# Binding a mixed polar and nonpolar face of a DUF309 protein

The site on this DUF309 domain-containing protein from Planctomycetota sets aromatic and aliphatic side chains among histidines, acids and bases. A binder must cover the nonpolar surface while offering partners to the polar groups that it separates from water.

Target sequence: MQALGPKEYQRGVRLFNEGRYFECHDVLEELWRETFGEERLFYQGLIQAAVAMFHLENNNLGGAARMFEAACTKLGTYPPRYKGIDLRRLREDLDRCRAWLREMRSGPSGGPPTDRPAPSVRIHLHPTRGES

The starting design is a 93-residue minibinder: DEEDLLSDELYDEIWDLLDELFDADEDAEEQYAVLAEMLAVVKKAADSSSAAAEIAELVEAFLSSGSSPESAREVYRAIWRILYEDRRRRKEQ

Co-folded model of the target and the binder:
């Protein structure tokens, strides 16, 4: 149960999973602005994950790499399940993206660029029962 | 004038600085330093890019009026929007 509008939180997660990263960022930023205390860093981490995916979609590999690192650092300070999110799975997805980017950015010196698509990232949210 | 979009290099450089600004949340000295660097970067293109000119004016106003975490967040959102709109114009052309 959250004090910050569970419907907006669910909407942010849904937008992320739909690949609508600009809109996701906007929704999460509004929640973040109303957040104080220990949860503030959590929202920053989620926002950075969305921005990382936005950069990746726009071929800004340097920006994506920096934002994946920042997101992992922040989200890694929380329990594997936090605010209804399976953070273990999210961090595993983010870690795969970090590894993929390292491979792509080491380029020809480490071998030819892979033709594998970037790993997908999904947020697995389990809403509180009894809320509509 | 209609074709004065940000180059890919400048677009990415502005994004790098904007991401640094976000990560500097609540650190007014770092926020100021990042935005001063942003201004130096965008001023070089202000005569050739409407987005760069708009960002330059926005950042100059912030730096001259005194910085605060609240006003830095407002600048962050405004620059985000300017960059997003520049990308949309590129796609529509």

All structures and binding outcomes here are predictions, with no affinity measurements behind them.

The binder meets the target through helix 1, the loop after it, and helix 4. Each variant is built on the best design so far, called the baseline, and compared with it. Replacements are always in the binder and are carried forward only where stated.

## Helix 1 and helix 4 at the target surface

The first replacement is p.Tyr11Arg, in helix 1, where the tyrosine only grazes target Phe54. With it in place, the binder is predicted to outperform the starting design, and Arg11 enters the baseline. The arginine merely brushes target Asn58, so the contacts do not explain the gain.

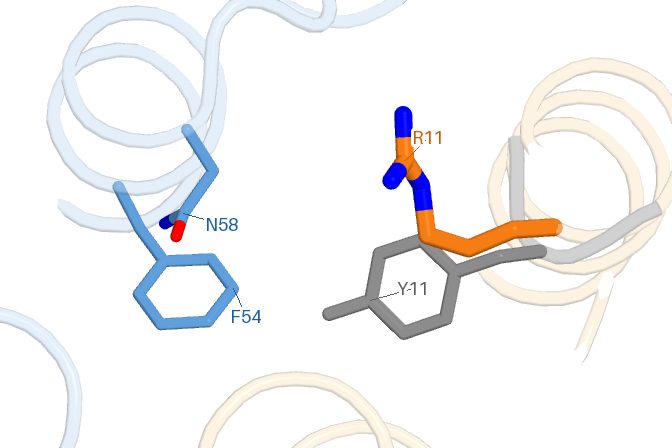
The p.Tyr11Arg replacement near target Phe54 and Asn58, with the old side chain gray, the new one orange and target residues blue. Here and below, any dashes link polar atoms that lie close in one sampled model; the discussion ignores those that don't recur across predictions.

In p.Asp19Glu/p.Trp80Val, the original aspartate hydrogen-bonds to target His55 and rests on Met67. The tryptophan, in helix 4, covers target Phe22, His25, Val51 and Phe54 and hydrogen-bonds to His25. This pair is expected to weaken the complex greatly. Glu19 keeps Met67 but trades His55 for a salt bridge to target Arg66, while Val80 reaches only Phe22 and His25. Binder Tyr76 also loses its hydrogen bond to His25. Valine probably leaves nonpolar surface uncovered, though either replacement could contribute.

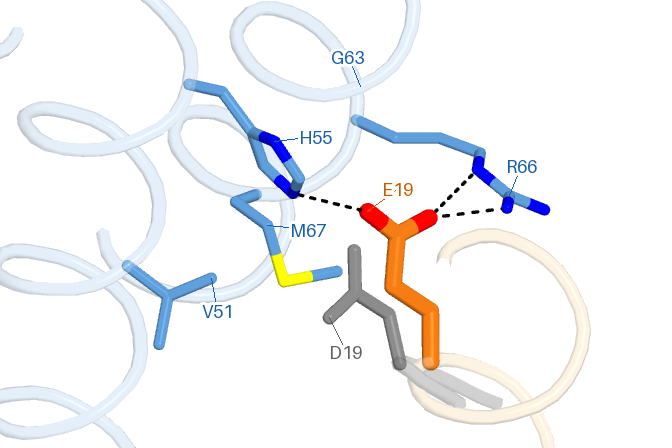
The p.Asp19Glu replacement with target His55, Arg66 and Met67.

The replacement p.Arg73Lys alters an arginine lying against target Trp32, near the like charge of Arg40. Computed against the baseline, the outcome is essentially flat for binding. Lysine keeps both neighbors and also touches target Arg33, suggesting that either long cation serves about equally.

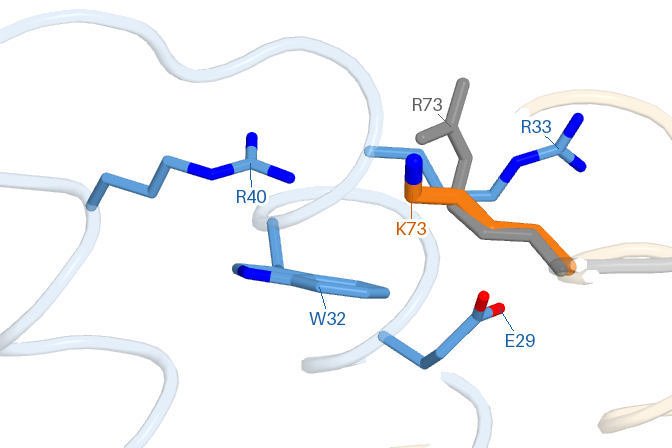
The p.Arg73Lys replacement with target Trp32, Arg33 and Arg40.

Next, p.Tyr76Phe removes the hydroxyl that bonds to target His25. Placed in the baseline, it shifts predicted binding unfavorably. The ring now leans on target Glu29, and binder Glu74 loses its salt bridge to target Arg33. The hydroxyl plausibly suits these polar surroundings better than a bare ring does.

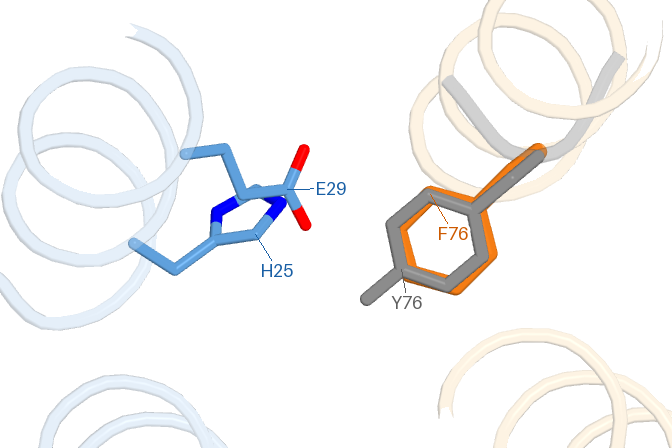
The p.Tyr76Phe replacement with target His25 and Glu29.

## Around target Phe54 and His55

Binder Trp15 lies against target Phe54 and His55. With p.Trp15Phe in place, the binder is predicted to outperform the baseline, and Phe15 is kept. It touches the same residues, so the smaller ring may simply fit them more comfortably.

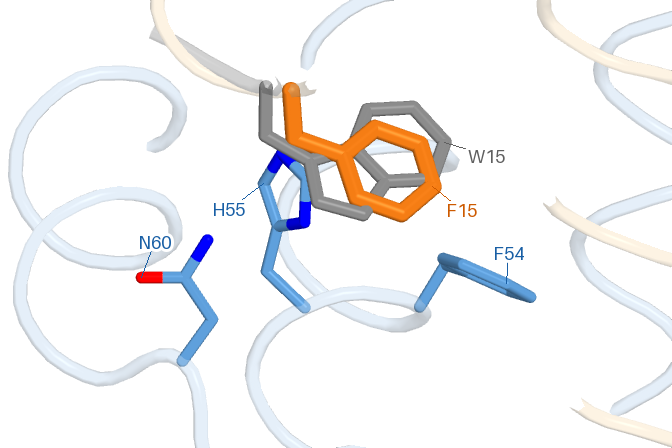
The p.Trp15Phe replacement with target Phe54, His55 and Asn60.

The variant p.Phe15Met exchanges that ring on target Phe54 and His55 for a flexible thioether chain. It is expected to weaken the complex greatly. Methionine reaches both residues, but binder Tyr76 and Trp80 lose their hydrogen bonds to target His25. A rigid ring here may help seat helix 4 as well.

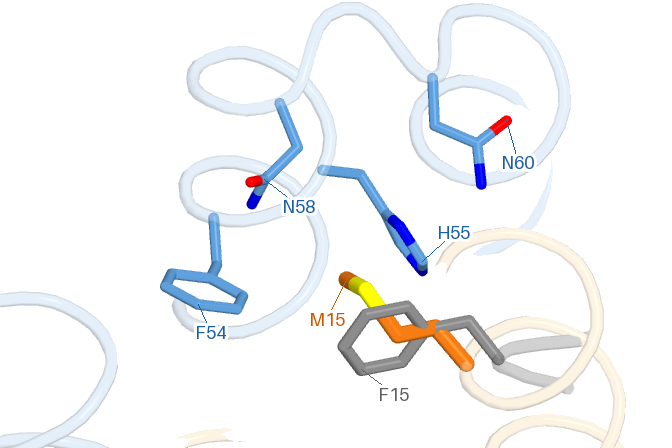
The p.Phe15Met replacement with target Phe54, His55, Asn58 and Asn60.

In p.Glu3Asp/p.Phe15Ala, the same ring is replaced along with a loop glutamate that has no lasting target contact. Against the baseline, the computed outcome is strongly negative for binding. Asp3 also lacks a partner, Ala15 only skims target His55 and Asn60, and the hydrogen bonds to target His25 disappear again. Loss of the ring is the likelier cause, although it is not isolated here.

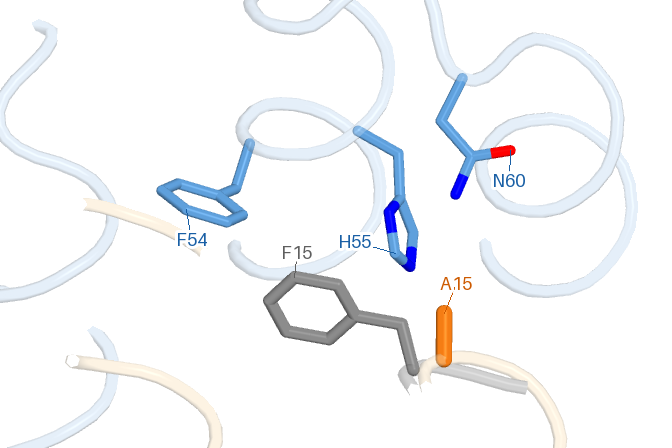
The p.Phe15Ala replacement with target Phe54, His55 and Asn60.

The pair p.Glu70Lys/p.Trp80Phe changes a glutamate paired with target Arg33 and the tryptophan over target Phe22, His25, Val51 and Phe54. Placed in the baseline, it leaves predicted binding about where it was. Lys70 finds no stable partner, while Phe80 keeps the packing without the hydrogen bond. Phenyl may be enough for this patch, although opposing effects could be cancelling.

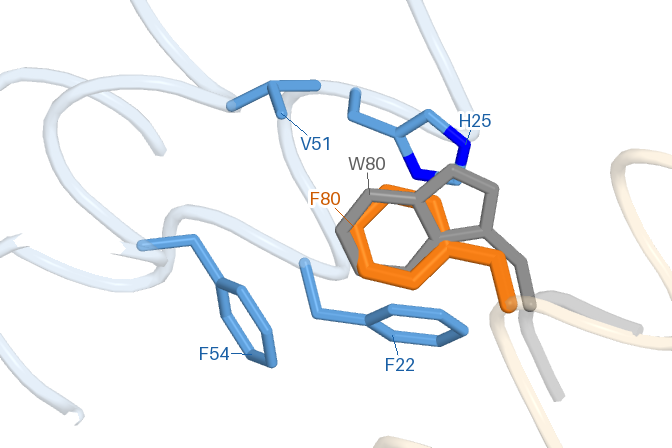
The p.Trp80Phe replacement with target Phe22, His25, Val51 and Phe54.

On its own, p.Asp19Glu lengthens the acid that bonds to target His55 and touches Met67. With it in place, the modelled binder underperforms the baseline. Glu19 again keeps Met67 and swaps His55 for target Arg66. The shorter acid's hydrogen bond appears to be worth more than the new salt bridge.

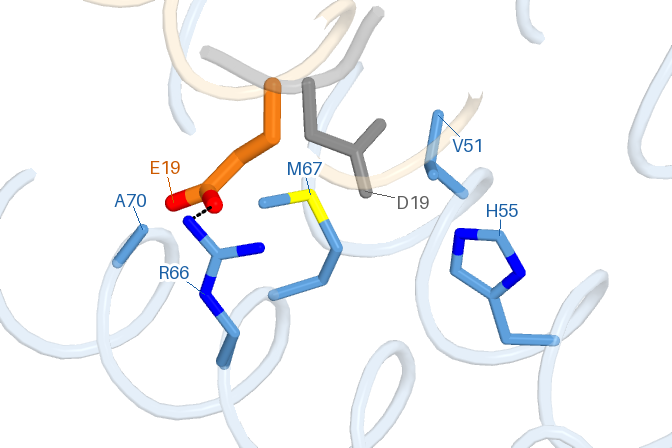
The p.Asp19Glu replacement with target His55, Arg66, Met67 and Ala70.

## The charged stretch around target Trp32

In p.Glu26Asp/p.Tyr76Ile, the original loop glutamate pairs with target Arg40, and the tyrosine bonds to target His25 while resting on Glu29. The pair is expected to weaken the complex greatly. Binder Asp26 scarcely reaches Arg40, Ile76 makes no persistent contact, and binder Arg77 loses its salt bridge to Glu29. Both new side chains may be too short, but their effects cannot be separated.

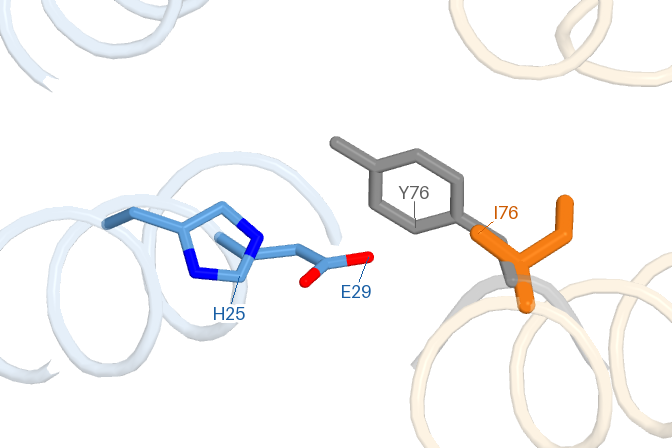
The p.Tyr76Ile replacement with target His25 and Glu29.

The variant p.Asp19Glu/p.Arg77Lys alters the aspartate at target His55 and Met67, plus an arginine that bridges target Glu29 and Glu30 near Arg33. Computed against the baseline, the outcome is negative for binding. Glu19 turns to target Arg66 again, and Lys77 holds Glu30 but releases Glu29. Since p.Asp19Glu is unfavorable alone, it could account for the decline.

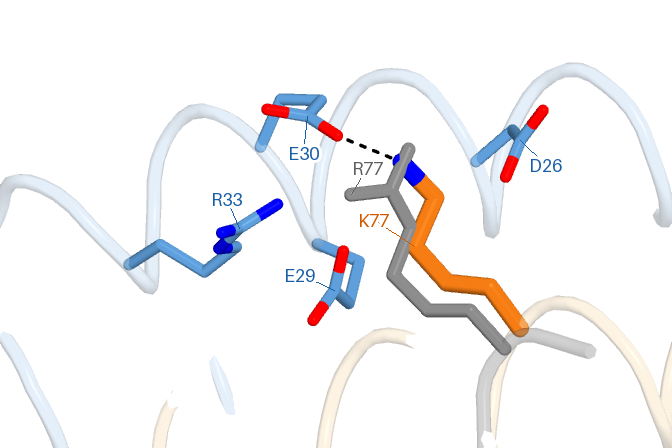
The p.Arg77Lys replacement with target Glu29, Glu30 and Arg33.

With p.Arg73His, a mostly neutral ring replaces the cation on target Trp32, near Arg33 and Arg40. Placed in the baseline, it leaves modelled binding roughly unchanged. His73 contacts target Glu29 and Trp32 without the like-charge crowding, and binder Tyr76 moves its hydrogen bond from target His25 to Glu29. Position 73 seems tolerant, at least while Trp32 stays covered.

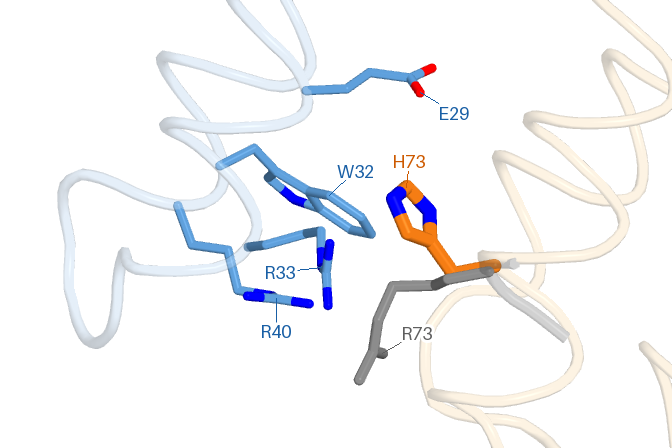
The p.Arg73His replacement with target Glu29, Trp32, Arg33 and Arg40.

The replacement p.Glu26Tyr removes a carboxylate paired with target Arg40. With it in place, the binder is predicted to underperform the baseline. Tyrosine lies against Arg40 but cannot balance its charge, and binder Phe22 loses touch with target Trp32. This position probably needs an acid long enough to reach the arginine.

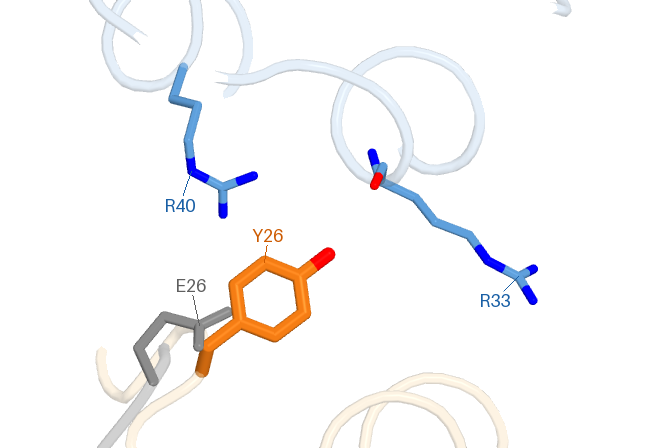
The p.Glu26Tyr replacement with target Arg33 and Arg40.

Taken alone, p.Arg77Lys changes the arginine bridging target Glu29 and Glu30. It is expected to leave the complex about as stable as before. Lysine pairs with target Asp26 and Glu30, suggesting that this acidic cluster accepts either cation. That supports attributing the earlier pair's decline to Glu19.

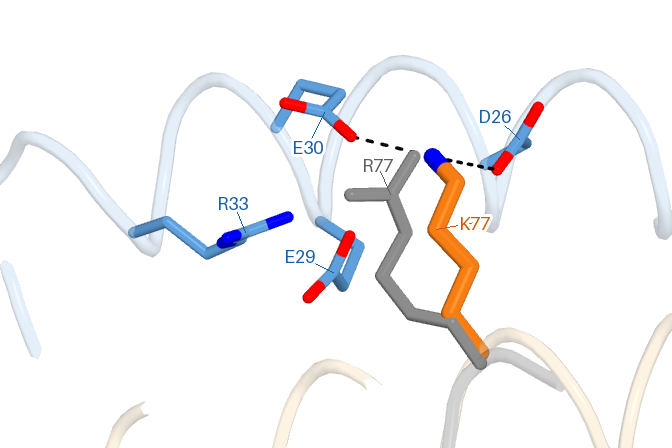
The p.Arg77Lys replacement with target Asp26, Glu29, Glu30 and Arg33.

## The nonpolar center and its polar border

In p.Asp23Glu/p.Trp80Phe, the original aspartate hydrogen-bonds to target Gln48 and pairs with Lys74, while the tryptophan covers target Phe22, His25, Val51 and Phe54. Placed in the baseline, the pair shifts predicted binding favorably, and both replacements are kept. Each new residue retains these neighbors, though neither Phe80 nor binder Tyr76 now hydrogen-bonds to His25, so those bonds appear dispensable here. Glutamate may reach its partners more easily, but neither replacement is tested alone.

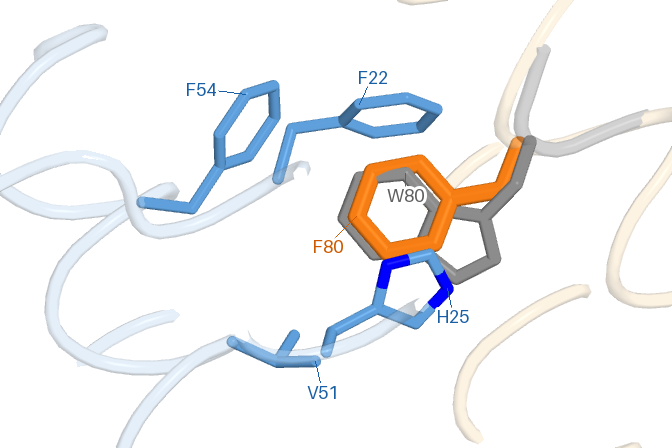
The p.Trp80Phe replacement beside target Phe22, His25, Val51 and Phe54.

The replacement p.Asp16Asn neutralizes an acid paired with target Arg66. Against the baseline, the computed outcome is about flat for binding. Asn16 only brushes target Asn60 and Arg66, while binder Arg87 gains a hydrogen bond to the backbone of target Asn58. Perhaps the salt bridge adds little, or the new bond compensates.

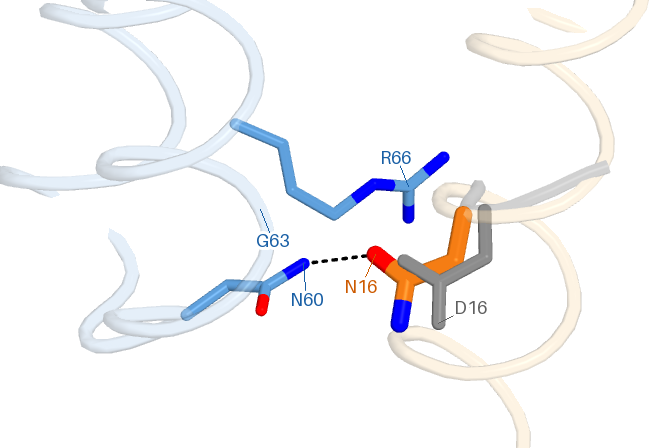
The p.Asp16Asn replacement with target Asn60, Gly63 and Arg66.

In p.Phe22Val/p.Tyr76Val, valines replace the binder phenylalanine set among target Trp32, Gln44, Ile47 and Gln48 and the tyrosine on target Glu29. With both in place, the binder is predicted to fall far below the baseline. The model cannot place it reliably, so new contacts cannot be described. Losing both rings plausibly removes too much packing, with each one's share unknown.

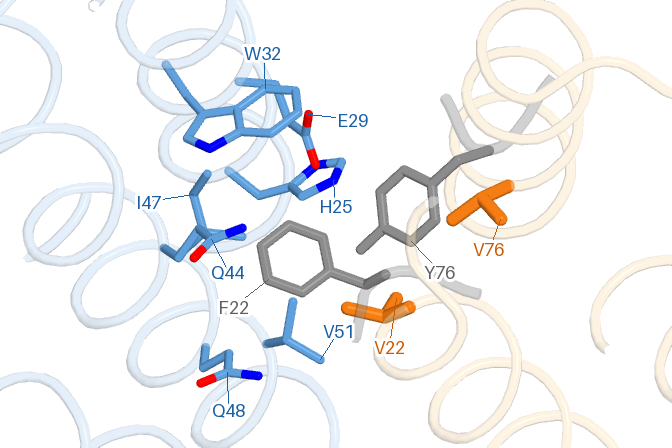
The p.Phe22Val/p.Tyr76Val replacements with target His25, Glu29, Trp32, Gln44, Ile47 and Gln48.

## The interface as a whole

The best design carries p.Tyr11Arg/p.Trp15Phe/p.Asp23Glu/p.Trp80Phe. It is predicted to bind far better than the starting design, and its interface is modelled with confidence.

Final sequence: DEEDLLSDELRDEIFDLLDELFEADEDAEEQYAVLAEMLAVVKKAADSSSAAAEIAELVEAFLSSGSSPESAREVYRAIFRILYEDRRRRKEQ

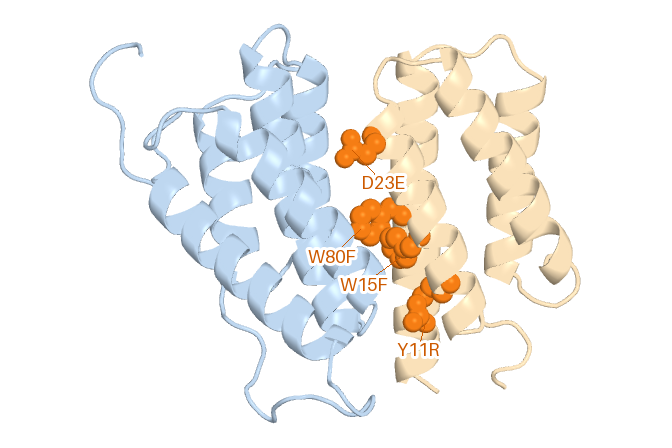
The final complex, with the target pale blue, the binder pale orange and side chains that differ from the start as orange spheres.

The predictions favor an aromatic center on the binder. Phe15 lies on target Phe54 and His55, Phe22 sits by target Trp32 and Ile47, and a ring at position 80 spans target Phe22, His25, Val51 and Phe54. Tyrosine is preferred at position 76, beside target Glu29. Single replacements support the choices at 15 and 76, whereas those at 22 and 80 rest on paired changes.

Around this center, the predictions favor acids of matched length: Asp19 for target His55, Glu26 for target Arg40 and, in combination with Phe80, Glu23 for target Gln48 and Lys74. Arginine is preferred to tyrosine at binder position 11, either cation serves at 77, and positions 16 and 73 tolerate the replacements tried. The changes to avoid are swapping the central rings for nonaromatic side chains, removing the Tyr76 hydroxyl, lengthening Asp19 and giving up the Glu26 salt bridge.